# Mutating a minibinder against ACR from Rhodobacterales

The surface that the binder covers on ACR, a protein from Rhodobacterales, runs along an exposed β-strand edge, with a short helix and several loops around it. It mixes aromatic and aliphatic side chains with charged ones and free backbone groups. The 74-residue binder lays a short strand along this edge and reaches the surrounding surface with a loop and its first helix.

Target sequence: MLPFANFAQANCPKTDFIISGSWGDAAFKVALARTPEQRNRGLMFVTDLPDQSGMLFIYPNPQSVSFWMKNTPLGLDMLFIDEGGIVQRVKHSATPFSTELIDGGSDIQYVLEVAAGSAAKYGISKGDRSAHPSIGPDADPRCDGF

Starting binder: PSEEEMKELLQKIVDVAEEDPELGKEIAEFIKEQAKKYGIDVEIAPNGRTIAISNKDEFLNKTYDKLQKKLEEQ

In silico complex, binder last:
């Protein structure tokens, strides 16, 4: 077995998540939630995020998704993103600890959670485009852990 | 059921799970069993951050009355 082949067996590349719109580009460093367990924990119990950081939730298929803020002390914006990487819905400043369900809509395959206010800061809205190795029809196979 | 009724049902499920974790677990298991029966992917856990359903309209159209009855009888 080739030593290089063993080193080529890698997890999803760690690159910034990029959102682009008429306003320009914004970059976020993201932790990935790729398994049911990771997605169900999310940012629960997290009290602080580094500047320009977030969590990218990755579903194996388009889903109808609902989120809430149970056990989540950090205020968050949520971007609900379709299979093509297009932002379909933005929840601004979700209330910490709230158990009111937030409807993300149908045909959602990715959700980005970032600190509350991030979306307004850049003008992120429906129709903006996202890019990351895990997103879209050209997704890196190493990011398809389903 | 209407779209509003479906949203209200999902909210009631999470409210029940908050107040009665054992009943919430039972309901989550029932949902998973129904989804498997219909070949629909569902991600739900007691006290988890999210509910995801690959075909929500089909799932809830088939299960709404059963879920509503289960919630109201508890």
């Amino acid at each position: 077995m080739l030593p290089f082949a063993n080193f080529a067996q890698a997890n999803c590349p760690k690159t910034d998540f990029i959102i682009s719109g008429s306003w320009g580009d914004a970059a976020f460093k993201v932790a990935l939630a790729r398994t049911p367990e990771q997605r169900n924990r999310g940012l629960m119990f997290v009290t602080d995020l580094p500047d320009q950081s977030g969590m990218l939730f990755i579903y194996p298929n388009p889903q109808s998704v609902s989120f809430w803020m149970k056990n989540t002390p950090l205020g968050l914006d949520m971007l609900f993103i379709d299979e093509g990487g297009i932002v379909q819905r933005v929840k601004h400043s979700a209330t910490p600890f709230s158990t009111e369900l937030i409807d993300g809509g149908s045909d959602i395959q990715y959700v980005l959670e970032v600190a509350a206010g991030s979306a307004a800061k850049y003008g992120i809205s429906k129709g903006d485009r996202s890019a990351h190795p895990s997103i879209g029809p050209d997704a890196d196979p190493r990011c398809d852990g389903f | 059921p209407s779209e509003e009724e479906m949203k209200e049902l999902l909210q009631k499920i999470v409210d029940v799970a908050e107040e009665d974790p054992e009943l919430g677990k039972e309901i989550a298991e029932f949902i998973k069993e129904q989804a498997k029966k219909y070949g629909i992917d569902v991600e739900i856990a007691p006290n988890g951050r999210t509910i995801a359903i690959s075909n929500k309209d089909e799932f809830l159209n088939k299960t709404y009355d059963k879920l509503q009855k289960k919630l109201e009888e508890q």

All structures and outcomes here come from computation, and no affinity is measured. Each variant adds one binder mutation to the running best, which is initially the starting design.

## R49S

Variant R49S is predicted to behave as a severely compromised binder. Arg49, in the loop before the binder's strand, forms a salt bridge with target Glu113 and lies against target Asn40 and Met44. Serine keeps the backbone hydrogen bonds to target Asn40 and Trp68 and adds one to the Arg39 backbone, but loses the salt bridge. Arginine's reach and charge probably matter more than the new bond.

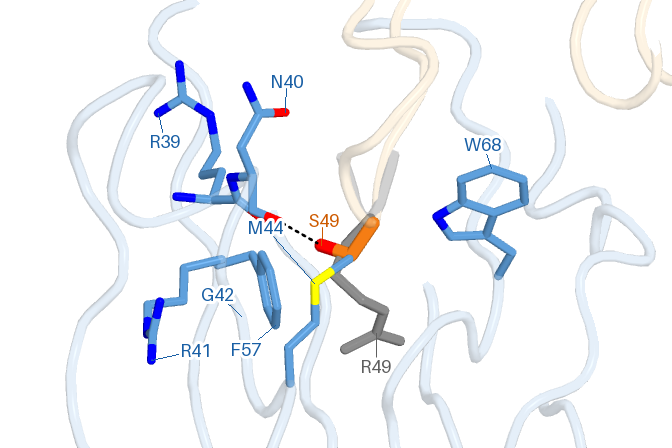
R49S near target Arg39, Asn40, Met44 and Trp68, with the old side chain gray, the new one orange and target residues blue. The close-ups each come from a single predicted structure, whose polar contacts are dashed; only those that persist from model to model count as bonds in the text.

## L10I

The predicted status of L10I is diminished affinity versus the running best. Leu10, in the binder's first helix, only grazes target Leu101, whereas isoleucine settles against it. The closer contact does not explain the loss, though β-branched isoleucine may suit the helix less well.

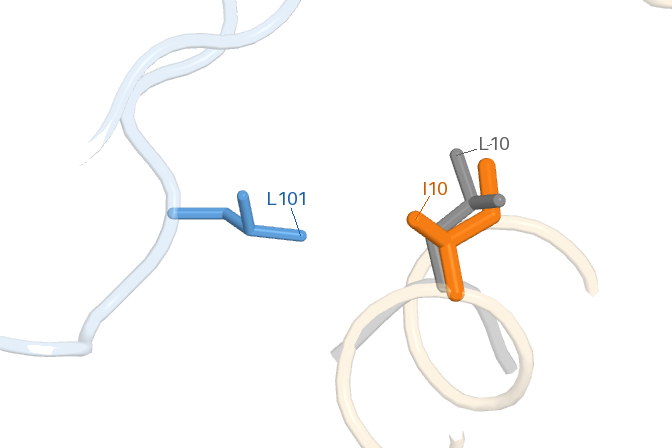
L10I beside target Leu101.

## A52M

The A52M variant's engagement with the target likely fades sharply. Ala52, on the binder's strand, rests against target Tyr59 and Gln63. Methionine meets the same residues, so its extra length finds no new partner and may crowd the paired strands.

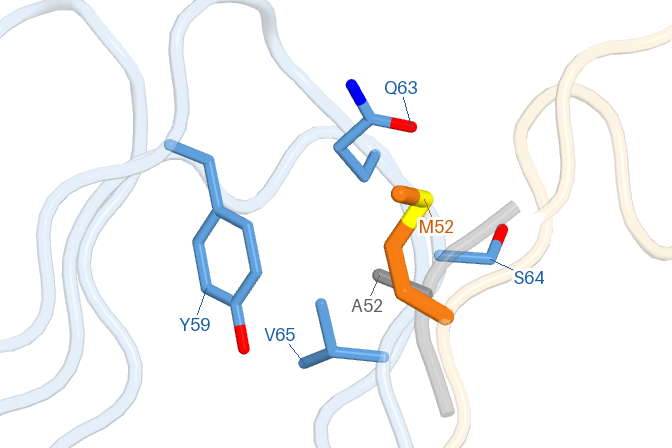
A52M with target Tyr59, Gln63, Ser64 and Val65.

## S54L

S54L is predicted to weaken binding greatly. Ser54, just past the binder's strand, makes a backbone hydrogen bond with target Gln63. With leucine that bond is gone, leaving only glancing contact with target Pro62 and Gln63. A bulky nonpolar side chain may displace the backbone here, and new contacts elsewhere do not compensate.

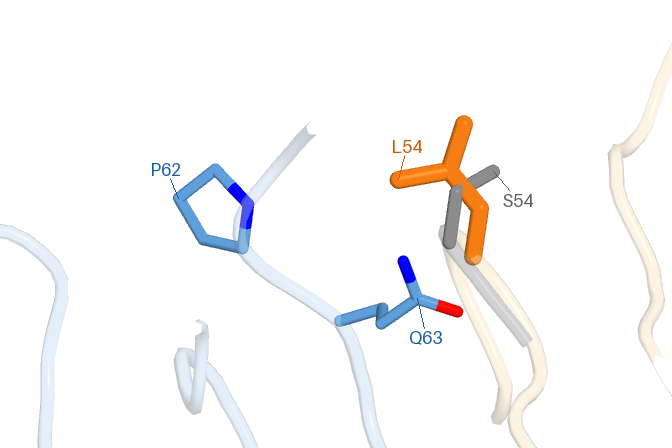
S54L next to target Pro62 and Gln63.

## E18L

Modelled binding after E18L remains comparable. Glu18, in the binder's first helix, forms a salt bridge with target Lys70, while leucine lies against target Trp68, Lys70 and Thr99. Nonpolar contact seems to make up for the lost charge pair. The mutation is not carried forward.

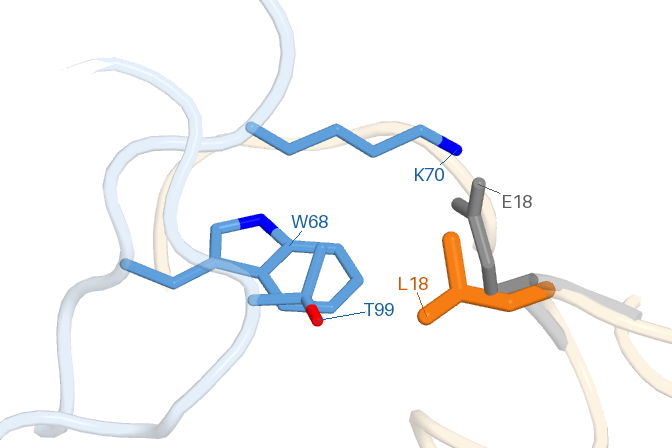
E18L among target Trp68, Lys70 and Thr99.

## A52T

Variant A52T is expected to behave as a poorer binder. Threonine keeps the strand alanine's contacts with target Tyr59 and Gln63 and also reaches Val65. Although threonine generally suits β-strands, this site seems short of room. The penalty is smaller than with the longer methionine.

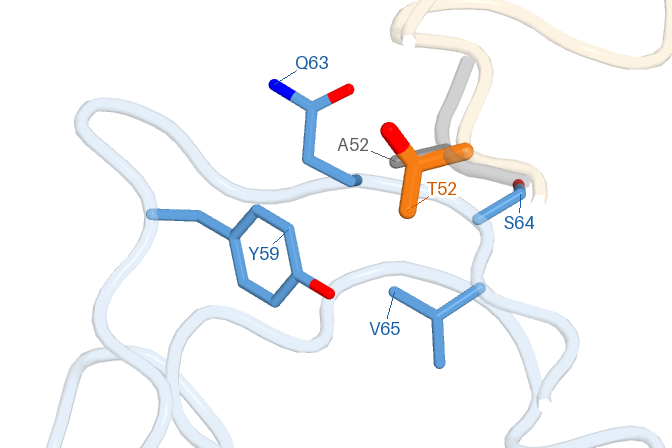
A52T with target Tyr59, Gln63, Ser64 and Val65.

## E43K

For E43K, predicted affinity is far below that of the running best. Glu43, in a binder loop, lies against target Pro36 and forms a salt bridge with Arg39 on the target's helix. Lysine loses both contacts and meets target Pro60 instead. Reversing the charge probably turns attraction to that arginine into repulsion.

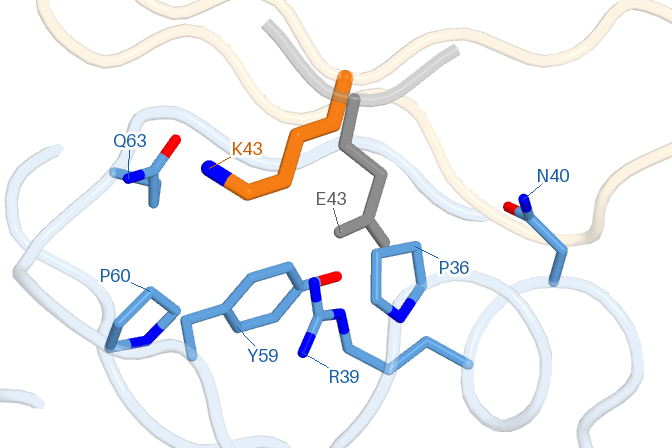
E43K near target Pro36, Arg39 and Pro60.

## Q11D

With Q11D, engagement with the target likely drops steeply. From the binder's first helix, Gln11 hydrogen-bonds to the backbone of target Thr99 and Leu101. Aspartate loses both bonds and just brushes Leu101. It is shorter and lacks glutamine's amide donor, which plausibly leaves it unable to bridge to this loop.

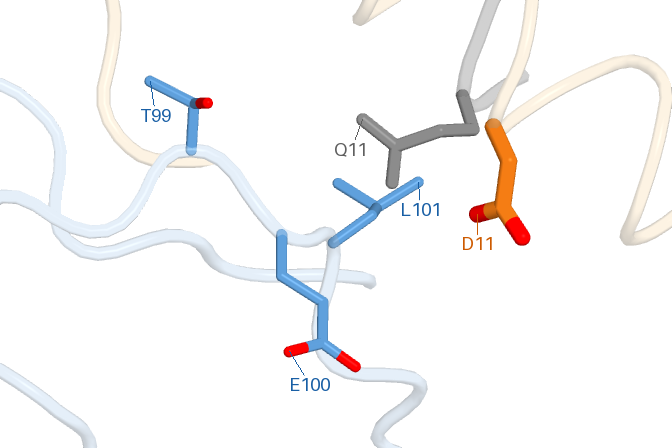
Q11D facing target Thr99, Glu100 and Leu101.

## R49F

R49F greatly weakens predicted binding. The binder's loop loses arginine's salt bridge to target Glu113 and the backbone bonds to Asn40 and Trp68, and phenylalanine only skims target Ser66, Trp68 and Leu101. Binder Asn47 also loses its hydrogen bond to target Lys70. Together with R49S, this suggests that neither a small polar group nor aromatic bulk can replace a long, positive side chain.

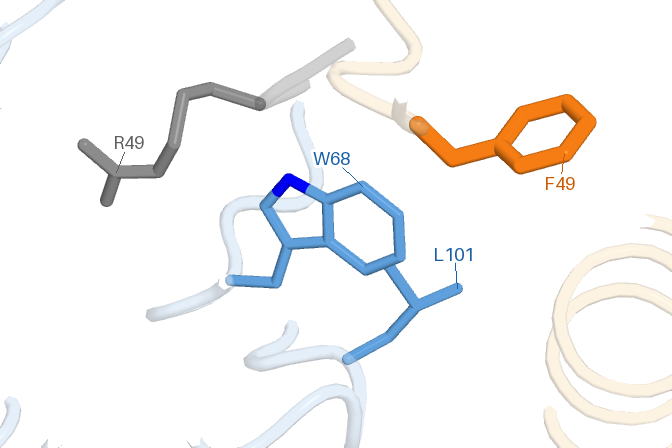
R49F near target Trp68 and Leu101, with the old binder laid onto the new pose.

## I51N

Computed binding deteriorates badly after I51N. Ile51, in the binder's strand, pairs backbone to backbone with target Ser66. The asparagine variant cannot be placed reliably on the target, so its contacts are unknown. Asparagine is polar and a poor strand former, and may unsettle the strand that makes this pairing.

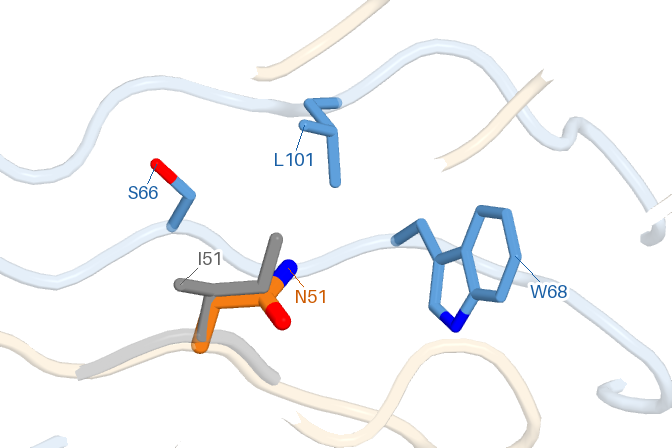
I51N with target Ser66, Trp68 and Leu101.

## L67I

Variant L67I is predicted to behave as an improved binder. Position 67 lies in the binder's third helix, where neither side chain makes lasting contact with the target. Elsewhere, binder Glu18 gains contact with target Thr99, binder Thr50 gains a hydrogen bond to target Asn40, and binder Asn47 loses its bond to target Lys70. The effect is presumably indirect, perhaps through the binder's own packing. L67I becomes the running best.

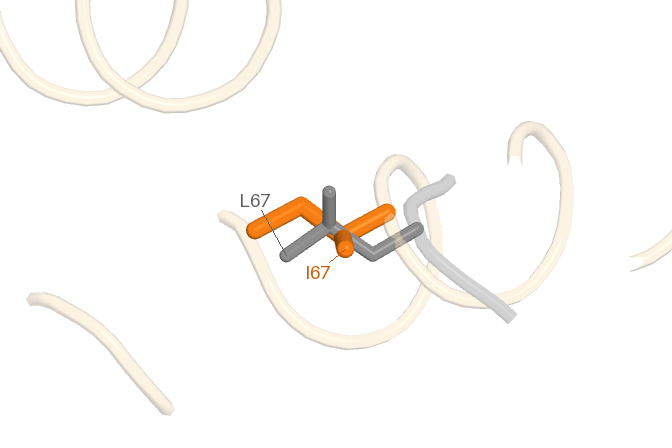
L67I, with no target residue close enough to be drawn.

## A45G

The status of A45G is a large fall in predicted affinity from the running best. Ala45, in the binder's loop, rests against target Asn40. Glycine gives up that contact, and the bond from binder Thr50 to the same asparagine also disappears. Removing the methyl group probably both sacrifices packing and loosens the loop.

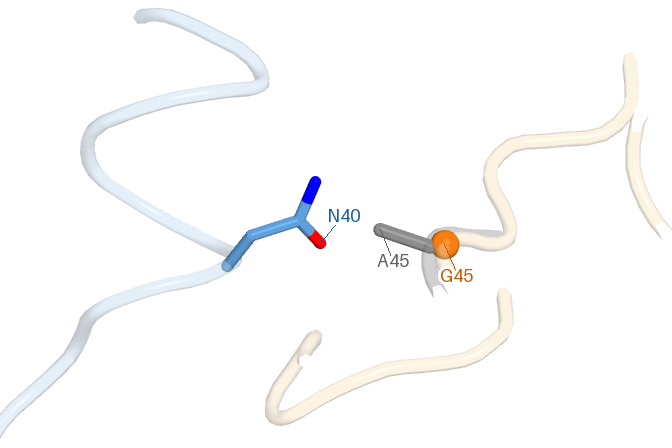
A45G beside target Asn40.

## E43A

The E43A variant's hold on the target likely weakens. Alanine in this binder loop loses glutamate's contacts with target Pro36 and Arg39, and binder Thr50 loses its bond to target Asn40. The cost is milder than for E43K, tested on the earlier design, which fits the idea that removing a favorable charge hurts less than reversing it.

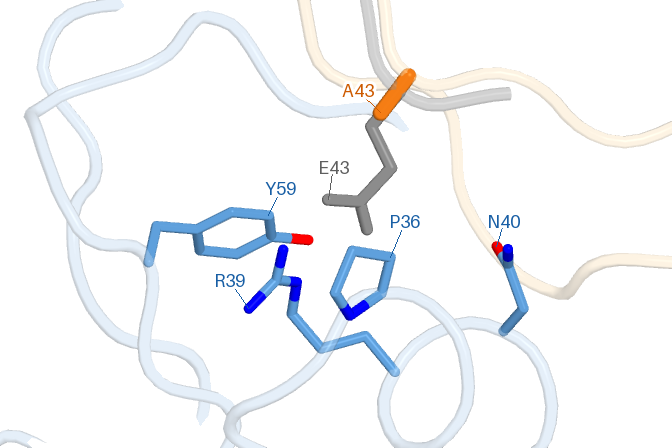
E43A near target Pro36, Arg39, Asn40 and Tyr59.

## N47F

N47F is expected to weaken binding. In the running best, the binder's loop residue Asn47 makes only faint contact with target Met44 and Lys70. Phenylalanine leans against Lys70, while binder Thr50 switches its hydrogen bond from target Asn40 to Tyr59. Asparagine often suits tight turns, so the ring may gain its contact at the expense of loop geometry.

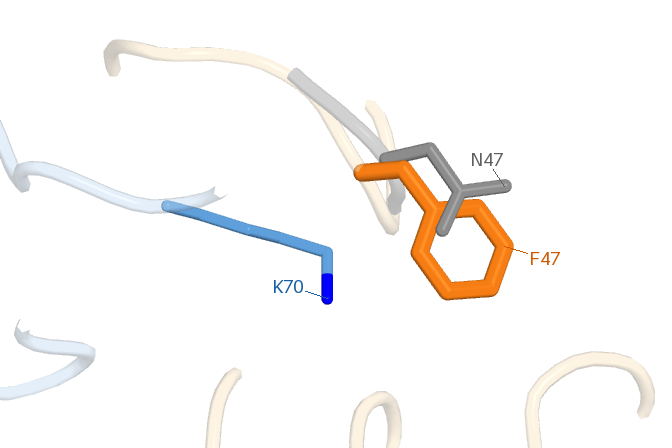
N47F beside target Lys70.

## A52E

Predicted binding after A52E deteriorates greatly. Glutamate on the binder's strand keeps contact with target Tyr59, loses it with Gln63 and forms a salt bridge with Arg39. Binder Glu43 loses its own bridge to that arginine, so one charge pair merely replaces another. All three substitutions at position 52 are larger than alanine and all fare worse, suggesting limited space.

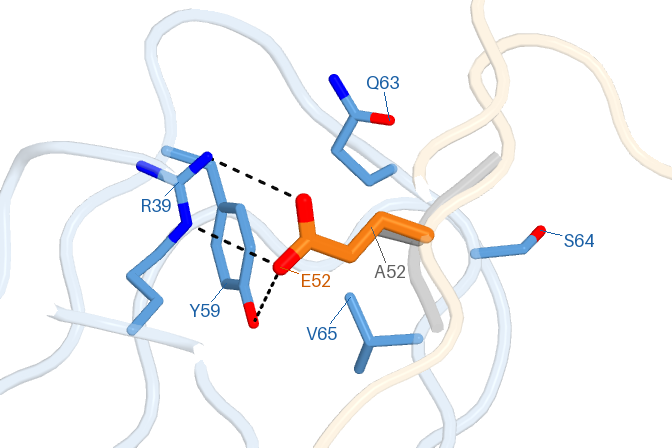
A52E with target Arg39, Tyr59, Gln63 and Val65.

## K56L

Variant K56L behaves as a stronger binder in the prediction. At the start of the binder's third helix, lysine and leucine both lie against target Ser64, so the contacts do not explain the gain. A less flexible, uncharged side chain may sit more comfortably at this edge of the interface. K56L joins L67I in the running best.

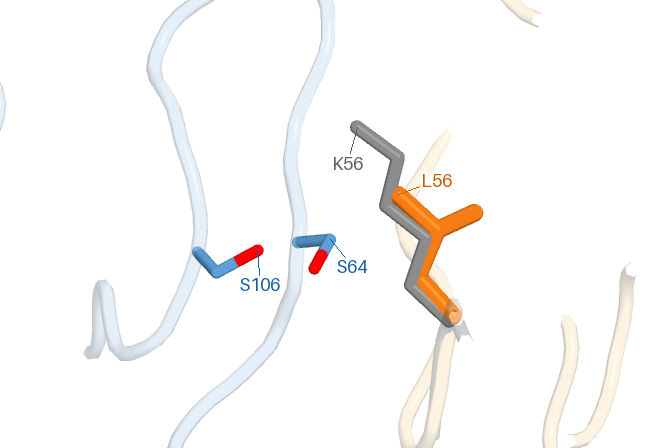
K56L near target Ser64 and Ser106.

## A45G revisited

With K56L now present, A45G again leaves predicted affinity far below that of the running best. The binder's loop once more loses alanine's contact with target Asn40. Binder Arg49 and Ile51 lose their packing against target Trp68 and meet target Asn40 and Leu101, respectively. Arg49 also loses a hydrogen bond to target Thr72, while binder Asn47 regains one to target Lys70. The rearrangement supports a role for alanine in positioning the loop.

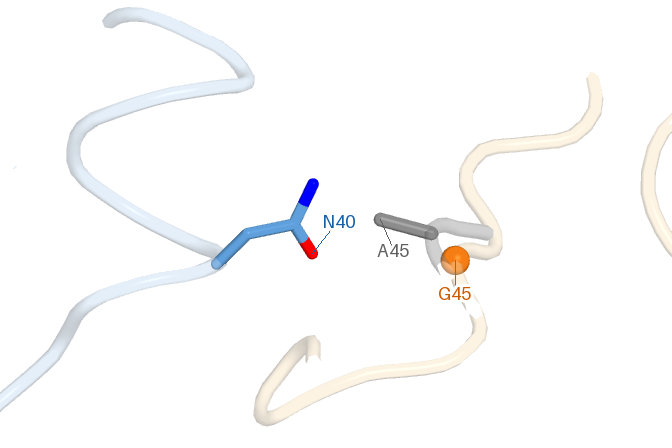
A45G beside target Asn40.

## A35G

The A35G variant's engagement with the target likely remains steady. Position 35, in the binder's second helix, has no persistent target contact as either alanine or glycine, though binder Arg49 gains contact with target Arg41. Glycine seems tolerated here, away from the interface, but the mutation is not kept.

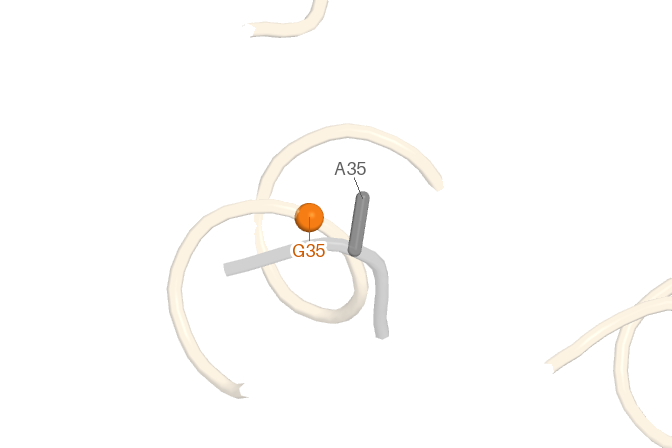
A35G, with no target residue near enough to be drawn.

## The resulting design

The best design overall carries L67I and K56L. It is predicted to bind far better than the starting design, and its interface is modelled with confidence.

Final binder: PSEEEMKELLQKIVDVAEEDPELGKEIAEFIKEQAKKYGIDVEIAPNGRTIAISNLDEFLNKTYDKIQKKLEEQ

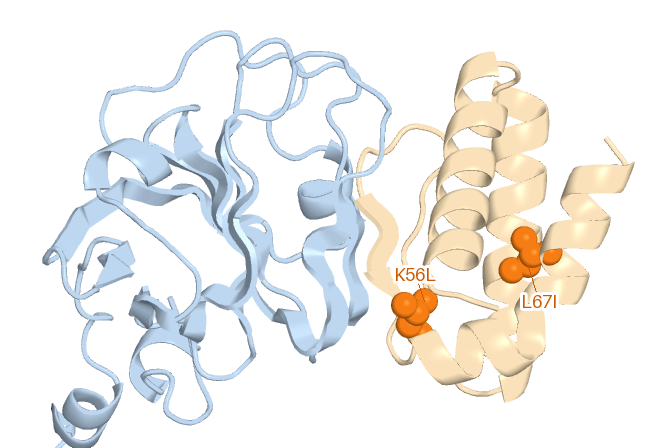
The whole final complex, with the target pale blue, the binder pale orange and the side chains that differ from the start as orange spheres.

## What this target wants from a binder

The predictions favor a binder strand paired with the target's edge, with binder Ile51 bonded to target Ser66 and binder Ile53 to target Ser64. Along this stretch they favor hydrophobic, strand-forming isoleucine at binder position 51, small alanine at 52 against target Tyr59 and Gln63, and serine at 54, where the backbone bonds to Gln63.

In the preceding loop, the predictions favor complementary charges: binder Glu43 for target Arg39, and binder Arg49 for target Glu113. Binder Ala45 supplies a methyl group against target Asn40, and asparagine is preferred to phenylalanine at binder position 47.

On the binder's first helix, they favor Gln11, which reaches the backbone of target Thr99 and Leu101, and leucine over isoleucine at 10. Position 18 accepts either glutamate or leucine beside target Lys70. In the third helix, Leu56 and Ile67 each improve predicted binding, for reasons the contacts leave open.

The changes to avoid, by these predictions, are enlarging binder Ala52, putting leucine at 54 or asparagine at 51, shortening Gln11 to aspartate, introducing glycine at 45, and removing or reversing the charges at 43 and 49. A new contact alone is a poor guide, since several variants gain one and are still predicted to bind more weakly.